# Shaping a minibinder against the ribonuclease VapC

The target was ribonuclease VapC from a Nitrososphaerota archaeon: MKIFIDTSVLSDLKLPEVADEMVKRRLGADEFYLSAITHFQVLWGYSSAGLSAEKYERLLEVTEMGIAPVTRLDSEEAARMKPKRGDLLDALIAACVKRHDANIWTSDKDFLKFLPKARTRLV

The starting design was a 67-residue minibinder: MIERLRENIENFDPDKMDEVWDYAIEAVLTIEEEFGPDSPEAKEARALAMQIALLFGGENARRALAN

Here is the predicted structure of the unmutated complex.
Amino acid sequence: MKIFIDTSVLSDLKLPEVADEMVKRRLGADEFYLSAITHFQVLWGYSSAGLSAEKYERLLEVTEMGIAPVTRLDSEEAARMKPKRGDLLDALIAACVKRHDANIWTSDKDFLKFLPKARTRLV
Amino acid sequence: MIERLRENIENFDPDKMDEVWDYAIEAVLTIEEEFGPDSPEAKEARALAMQIALLFGGENARRALAN
Repeated sequence: MKIFIDTSVLSDLKLPEVADEMVKRRLGADEFYLSAITHFQVLWGYSSAGLSAEKYERLLEVTEMGIAPVTRLDSEEAARMKPKRGDLLDALIAACVKRHDANIWTSDKDFLKFLPKARTRLV
Repeated sequence: MIERLRENIENFDPDKMDEVWDYAIEAVLTIEEEFGPDSPEAKEARALAMQIALLFGGENARRALAN
């Protein structure tokens, strides 16, 4: 199973239930990803604060964290979803999740506009 | 080493990010060398270190935006 972590749930990774499940799934066959949009949001936070992201990027490398690019096909699919202006990034992320046949962990109910309940874990 | 990774997640302190990151990097590399990269120990270490990276990454972004 491929699982995308959305920006909205990053702080919830400290919760014991979420932390234990993530380890258990990773010890199995499940793979965790950030979309390139989520990766940008994290890096943008570092750059906006004037902080180096070097150690963060090193950790992603040594943990082999998957970062999924947003492709031309994702753009075309997201456009077909007809998102409103406030949902543009969600549609792009959802298209990326669909292309990987994946699930997403999020606290943003707006993903249900673009993905079925079966693919969306509301954390 | 695994136990300390878990403690660092449970006792999350954004003011200690650098030392927690340094430890997580060293722990993953040391465990992979000792047990092999495909070992259950290495898989657990990478999973815990990934949680550390994402947790502090998100917290750092939120703190930056608060200023």

The site was a largely helical surface, with a hydrophobic patch around target Leu10, Leu13, Met22, Leu34 and Leu59, bordered by the charges of Lys14, Arg26, Lys55 and Glu64. The binder laid its third helix across the patch and its second against target Lys55, Arg58 and Leu59.

Nobody measured binding; all structures and outcomes here are computed predictions. Each round edited the parent, meaning the best design so far.

## The third helix and the Arg26 edge

Round 1 changed alanine 47 to serine, where the binder's methyl group had rested on target Val23 and Arg26. The variant was superior by the score and became the parent. Ser47 kept only the Arg26 contact, while binder Ala61 settled against target Val42. A small polar group probably suited this charged border.

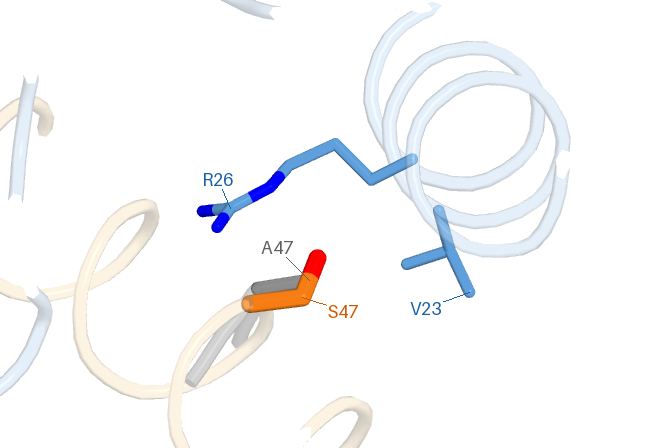
Alanine 47 to serine beside target Val23 and Arg26, with the old side chain gray, the new one orange and target residues blue. In every panel, a dashed line is a polar contact in that particular model; the discussion ignores those that don't recur across predictions.

Round 2 combined phenylalanine 12 to tryptophan with arginine 46 to histidine. Phe12, in a binder loop, had leaned on target Lys14; Arg46 had lain against target Thr63 and formed a salt bridge with Glu64. By the score the pair was far inferior. No reliable pose emerged, and neither edit could be blamed separately.

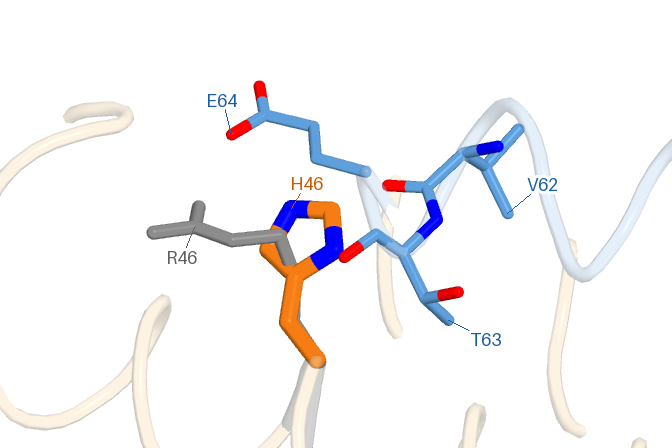
Arginine 46 to histidine, overlaid on the parent's pose near target Val62, Thr63 and Glu64.

Round 3 took arginine 46 to tryptophan alone, replacing the same partner of target Thr63 and Glu64. This too was far inferior, and the binder could not be placed with confidence. A rigid, bulky ring may have fitted poorly where a flexible cation had met an acidic edge.

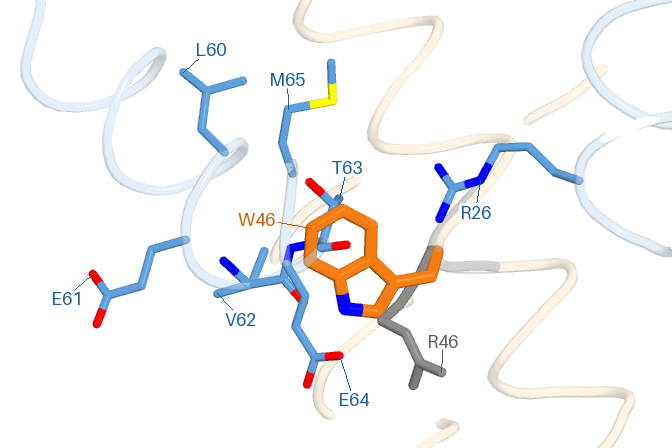
Arginine 46 to tryptophan, overlaid on the parent's pose near target Arg26, Thr63 and Glu64.

## The hydrophobic floor and its margins

Round 4 changed leucine 54 to asparagine, at a binder position nestled among target Leu10, Leu13, Leu34 and Met65. The result was far inferior by the score, with no dependable pose. Burying an amide among groups unable to hydrogen-bond with it was the likely cost.

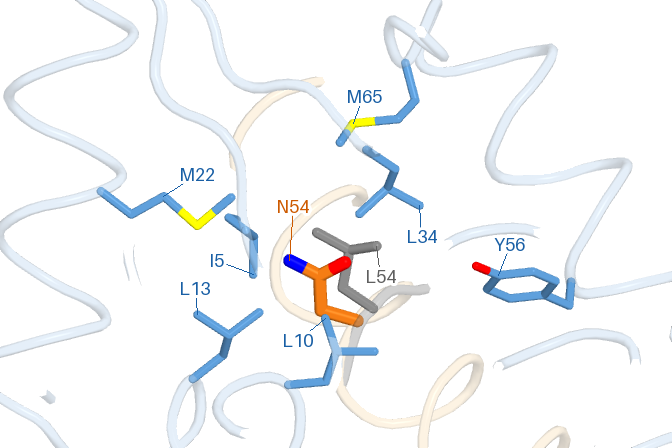
Leucine 54 to asparagine, overlaid on the parent's pose among target Leu10, Leu13, Leu34 and Met65.

In round 5, arginine 46 to isoleucine came with glycine 57 to tyrosine. The arginine had paired with target Glu64, and the glycine had grazed target Val42, Tyr46 and Tyr56. The variant proved far inferior and its placement was uncertain. Lost charge, crowding at position 57, or both could have been responsible.

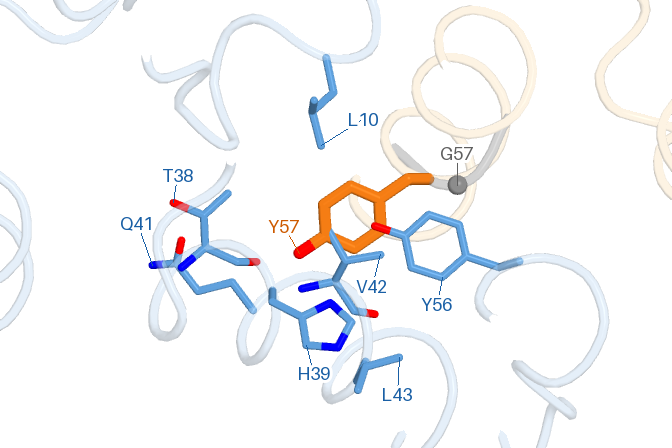
Glycine 57 to tyrosine, overlaid on the parent's pose near target Leu10, Val42 and Tyr56.

Round 6 changed glutamate 44 to isoleucine and alanine 64 to isoleucine; the old residues had only brushed target Leu27 and Gly45, respectively. The score was essentially unchanged, so the parent stayed. Binder Ile44 met target Leu27 and binder Ile64 met target Gly45 and Ser48, but packing lost elsewhere may have offset these peripheral gains.

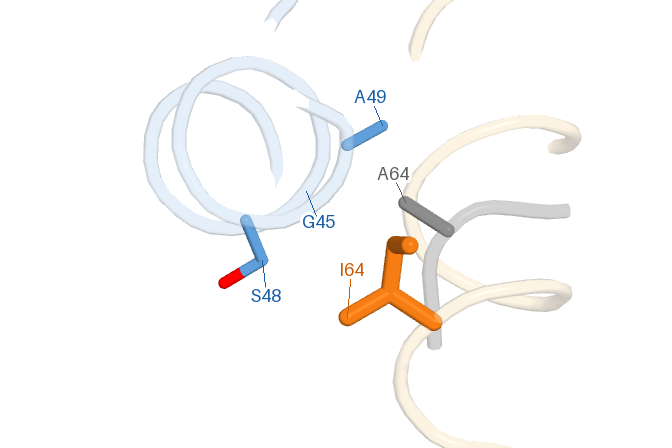
Alanine 64 to isoleucine beside target Gly45, Ser48 and Ala49.

Round 7 took serine 47 to arginine, where the serine had sat against target Arg26. By the score this was far inferior, and no convincing complex was predicted. A long cation beside the target's own arginine plausibly brought both repulsion and crowding.

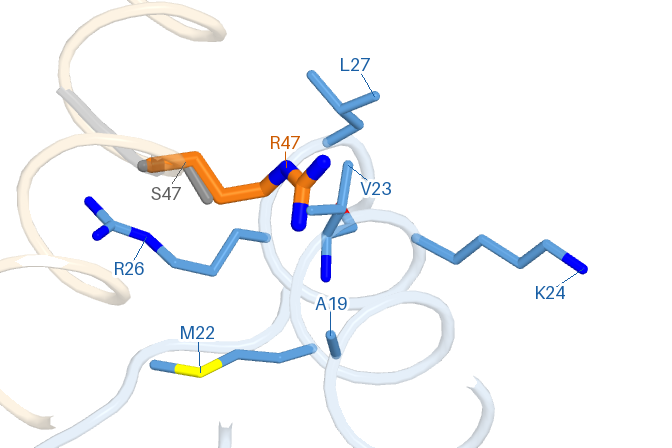
Serine 47 to arginine, overlaid on the parent's pose near target Val23, Arg26 and Leu27.

The edit in round 8 was alanine 61 to arginine, replacing a methyl that touched target Val42. It came out level with the parent and was not kept. Arg61 reached target Thr7 and Gln41, while binder Phe12 left target Lys14. There seemed to be room for a long side chain here.

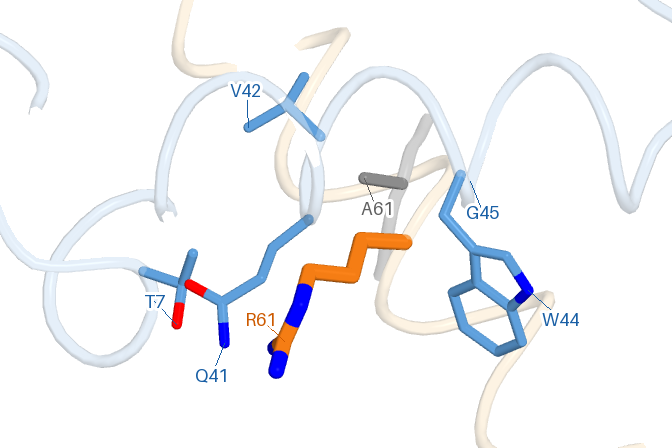
Alanine 61 to arginine near target Thr7, Gln41 and Val42.

Round 9 changed glycine 57 to tryptophan, where the binder helix skimmed target Val42, Tyr46 and Tyr56. The variant was far inferior and lacked a trustworthy pose. Glycine's sparse contacts had probably reflected a close backbone approach, with no space for a ring.

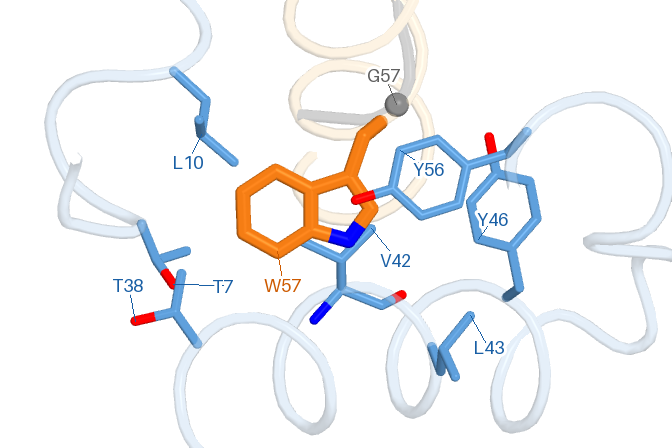
Glycine 57 to tryptophan, overlaid on the parent's pose near target Val42, Tyr46 and Tyr56.

## Along the target's Lys55 to Thr63 helix

Round 10 took alanine 53 to leucine, at a binder position facing target Tyr56 and Leu59. It was inferior by the score. Leu53 added target Leu60, but contacts fell away elsewhere, including that of binder Met50 with target Phe32. The larger side chain may have wedged the surfaces apart.

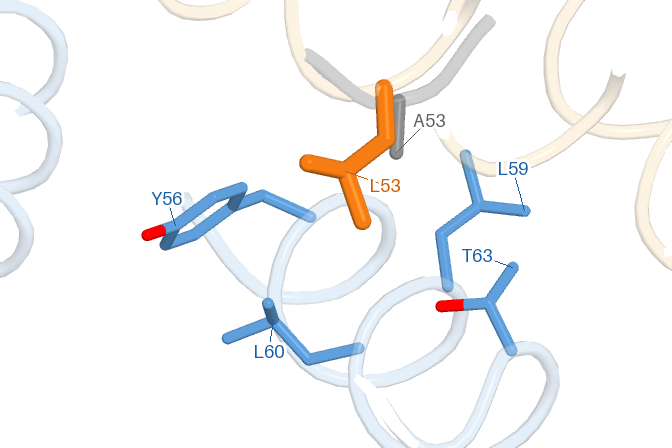
Alanine 53 to leucine against target Tyr56, Leu59 and Leu60.

Round 11 paired methionine 50 to isoleucine with alanine 64 to threonine. The methionine had spanned target Met22, Arg26, Phe32, Thr63 and Met65, whereas the alanine scarcely reached target Gly45. The score marked the pair as inferior. Binder Thr64 rested on Gly45, but Ile50 retained only target Thr63 and Met65, and binder Arg46 lost its salt bridge. Isoleucine's shorter reach was a plausible cause, though it was not tested alone.

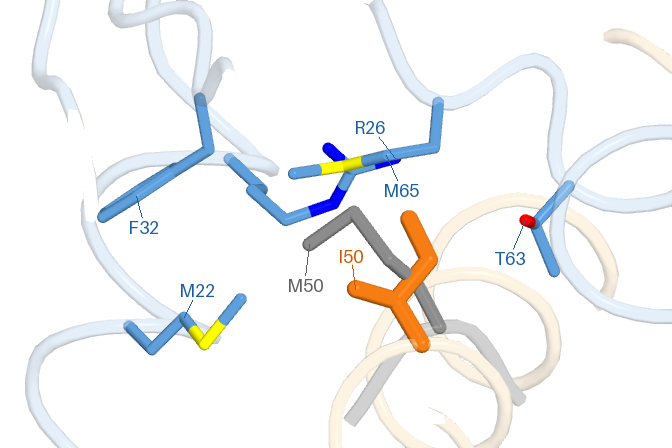
Methionine 50 to isoleucine among target Met22, Arg26, Phe32, Thr63 and Met65.

Round 12 changed tryptophan 21 to leucine on the binder's second helix, where the indole had covered target Lys55, Tyr56 and Leu59. Far superior by the score, this became the parent. Leu21 touched only Lys55, but binder Asp22 and Ile25 now also packed against that lysine, and binder Met17 reached target Tyr46. Removing bulk apparently let the helix seat more closely.

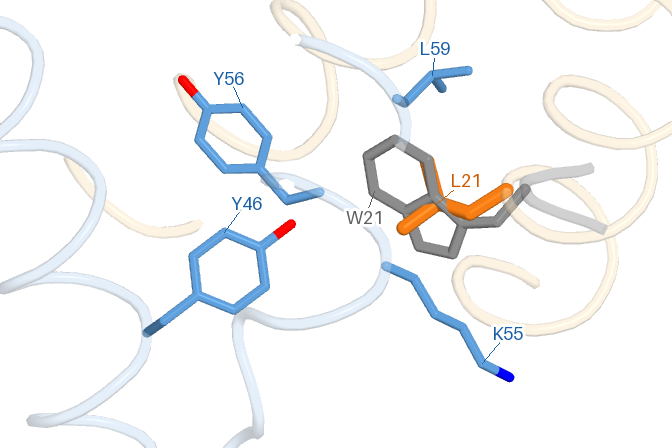
Tryptophan 21 to leucine near target Tyr46, Lys55, Tyr56 and Leu59.

Round 13 joined arginine 46 to leucine with alanine 53 to tyrosine. The arginine had engaged target Thr63 and Glu64, the alanine target Tyr56 and Leu59. The combination was far inferior. Binder Leu46 kept Thr63 without the salt bridge, while Tyr53 spread onto target Leu60 and Met65 and hydrogen-bonded to Thr63. Binder Met50 lost its contact with that threonine, perhaps displaced by the ring.

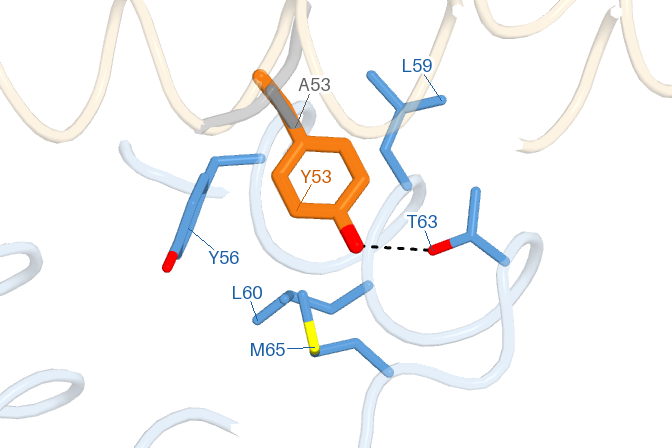
Alanine 53 to tyrosine among target Tyr56, Leu59, Leu60, Thr63 and Met65.

## The polar rim and the core within it

Round 14 took serine 47 to asparagine; in this parent the serine touched target Val23 and Arg26. The score hardly moved, and serine stayed. Asn47 hydrogen-bonded to Arg26, but binder Arg46 lost its salt bridge and binder Gln51 its hydrogen bond to the backbone of target Ala19. The polar interactions may have traded about evenly.

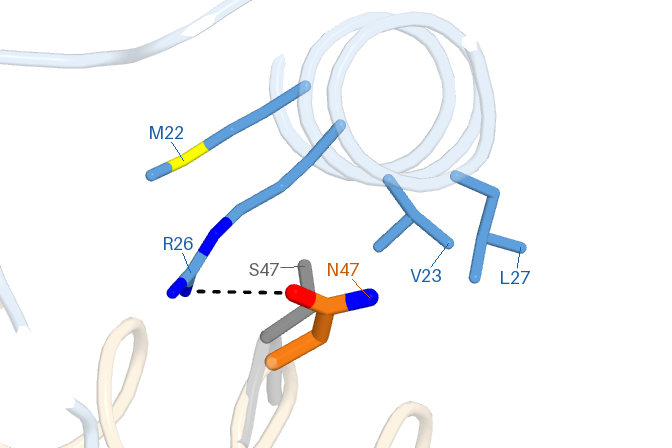
Serine 47 to asparagine beside target Val23 and Arg26.

Round 15 combined leucine 55 to arginine with glutamate 59 to glycine. The leucine had lain across target Ser11, Leu13 and Lys14, and the glutamate just reached Ser11. This variant was far inferior by the score. Binder Arg55 held only Lys14, Gly59 remained marginal, and Leu54 lost target Leu13. A cation beside lysine, a helix loosened by glycine, or both might explain it.

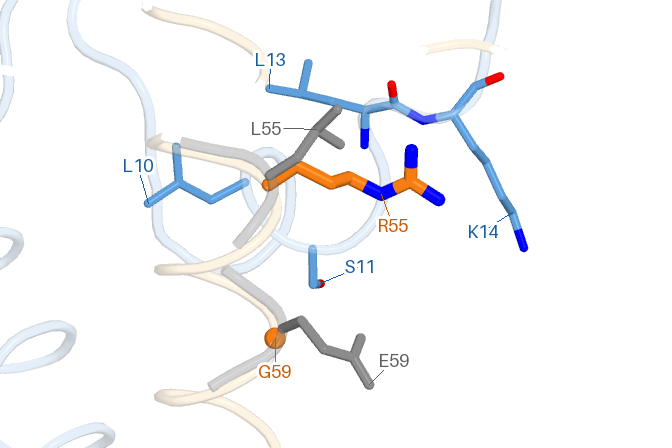
Leucine 55 to arginine and glutamate 59 to glycine near target Ser11, Leu13 and Lys14.

Round 16 changed alanine 53 to tyrosine by itself, opposite target Tyr56 and Leu59. The outcome was far inferior. This time Tyr53 added target Tyr46 and Lys55, with a backbone hydrogen bond to Tyr46, while binder Asp22, Ala24 and Met50 each lost packing. As with leucine, extra bulk here seemed to disturb the surrounding fit, and it could have sufficed to explain round 13.

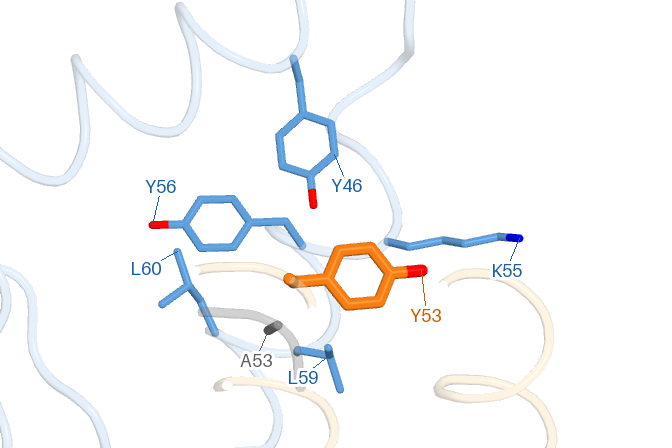
Alanine 53 to tyrosine beside target Tyr46, Lys55, Tyr56 and Leu59.

In round 17, glutamate 32 to alanine shortened a second-helix residue that lightly touched target Val62. The variant was on a par with the parent, which was retained. Ala32 made no steady contact, and packing shifted elsewhere; the glutamate probably contributed little.

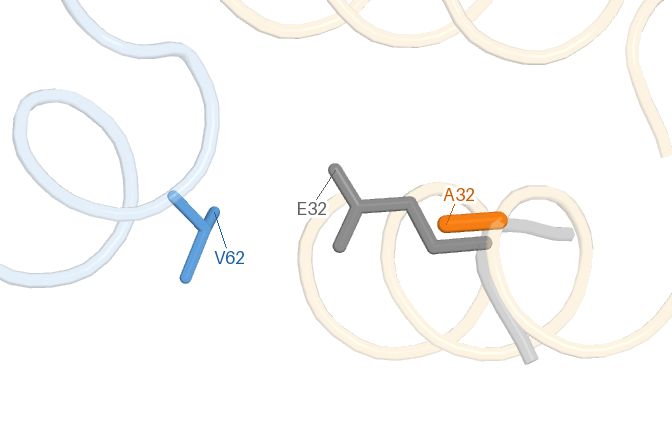
Glutamate 32 to alanine near target Val62.

Round 18 brought isoleucine 25 to methionine together with leucine 54 to phenylalanine. The isoleucine had contacted target Lys55, Arg58 and Leu59, the leucine target Leu10, Leu13 and Leu34. By the score the pair was far inferior. The new methionine exchanged target Lys55 for Val62, and the phenylalanine added target Met22, Leu60 and Met65. These contacts did not explain the decline, although the ring may have overfilled its pocket.

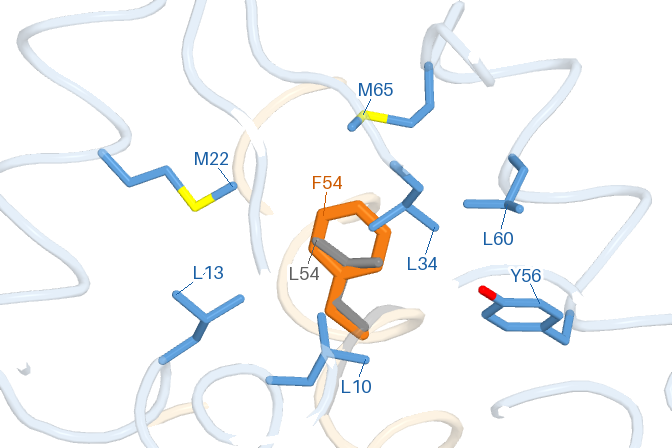
Leucine 54 to phenylalanine among target Leu10, Leu13, Met22, Leu34, Leu60 and Met65.

## The target's Gln41 to Tyr46 surface

Round 19 changed asparagine 60 to valine and alanine 61 to tyrosine. The asparagine had rested on target Gly45 and Tyr46, while the alanine made glancing contact with target Thr7, Gln41, Val42 and Gly45. The variant was superior by the score and was kept. Binder Val60 preserved the asparagine's contacts, and Tyr61 lay against target Thr7, Gln41 and Trp44, hydrogen-bonding to Gln41. An aromatic ring may have used this space better than arginine had, but valine's share could not be separated.

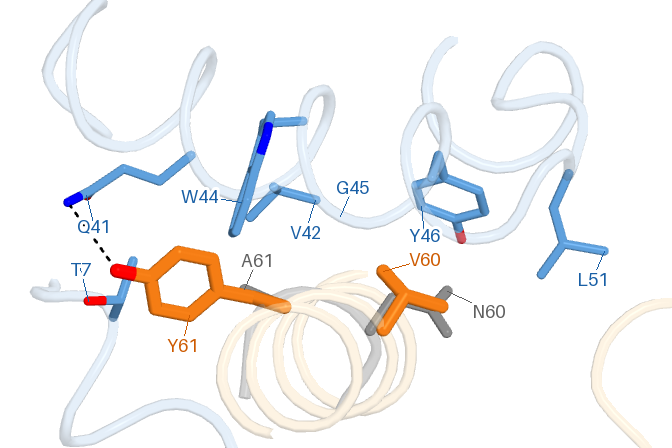
Alanine 61 to tyrosine and asparagine 60 to valine near target Thr7, Gln41, Trp44, Gly45 and Tyr46.

## The interface as a whole

The best design came from round 19 and carried Leu21, Ser47, Val60 and Tyr61: MIERLRENIENFDPDKMDEVLDYAIEAVLTIEEEFGPDSPEAKEARSLAMQIALLFGGEVYRRALAN

It was far superior to the start by the score, and its interface was predicted with confidence.

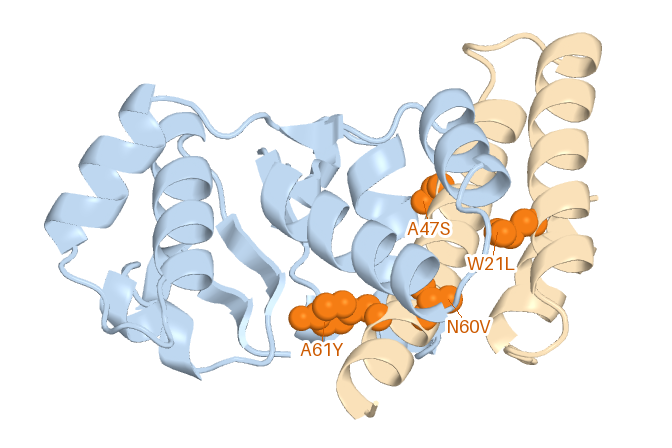
The final complex, with the target pale blue, the binder pale orange and side chains that differ from the start as orange spheres.

The predictions favored a binder whose third helix carried the interface, with Met50, Leu54 and Leu55 supplying hydrophobic packing and Ala53 and Gly57 staying small. On the second helix they preferred leucine to tryptophan at 21, in a design where binder Asp18 and Asp22 formed salt bridges with target Lys55. Around the rim they favored keeping binder Arg46 opposite target Glu64, a compact neutral polar residue at 47, and the Val60 and Tyr61 pair against target Gln41 to Tyr46.

They disfavored bulk at binder positions 53 and 57, asparagine at 54, arginine at 47 and tryptophan at 46. Extra contacts from a single side chain were a poor guide to predicted binding, and were best judged alongside what its neighbours gained or lost.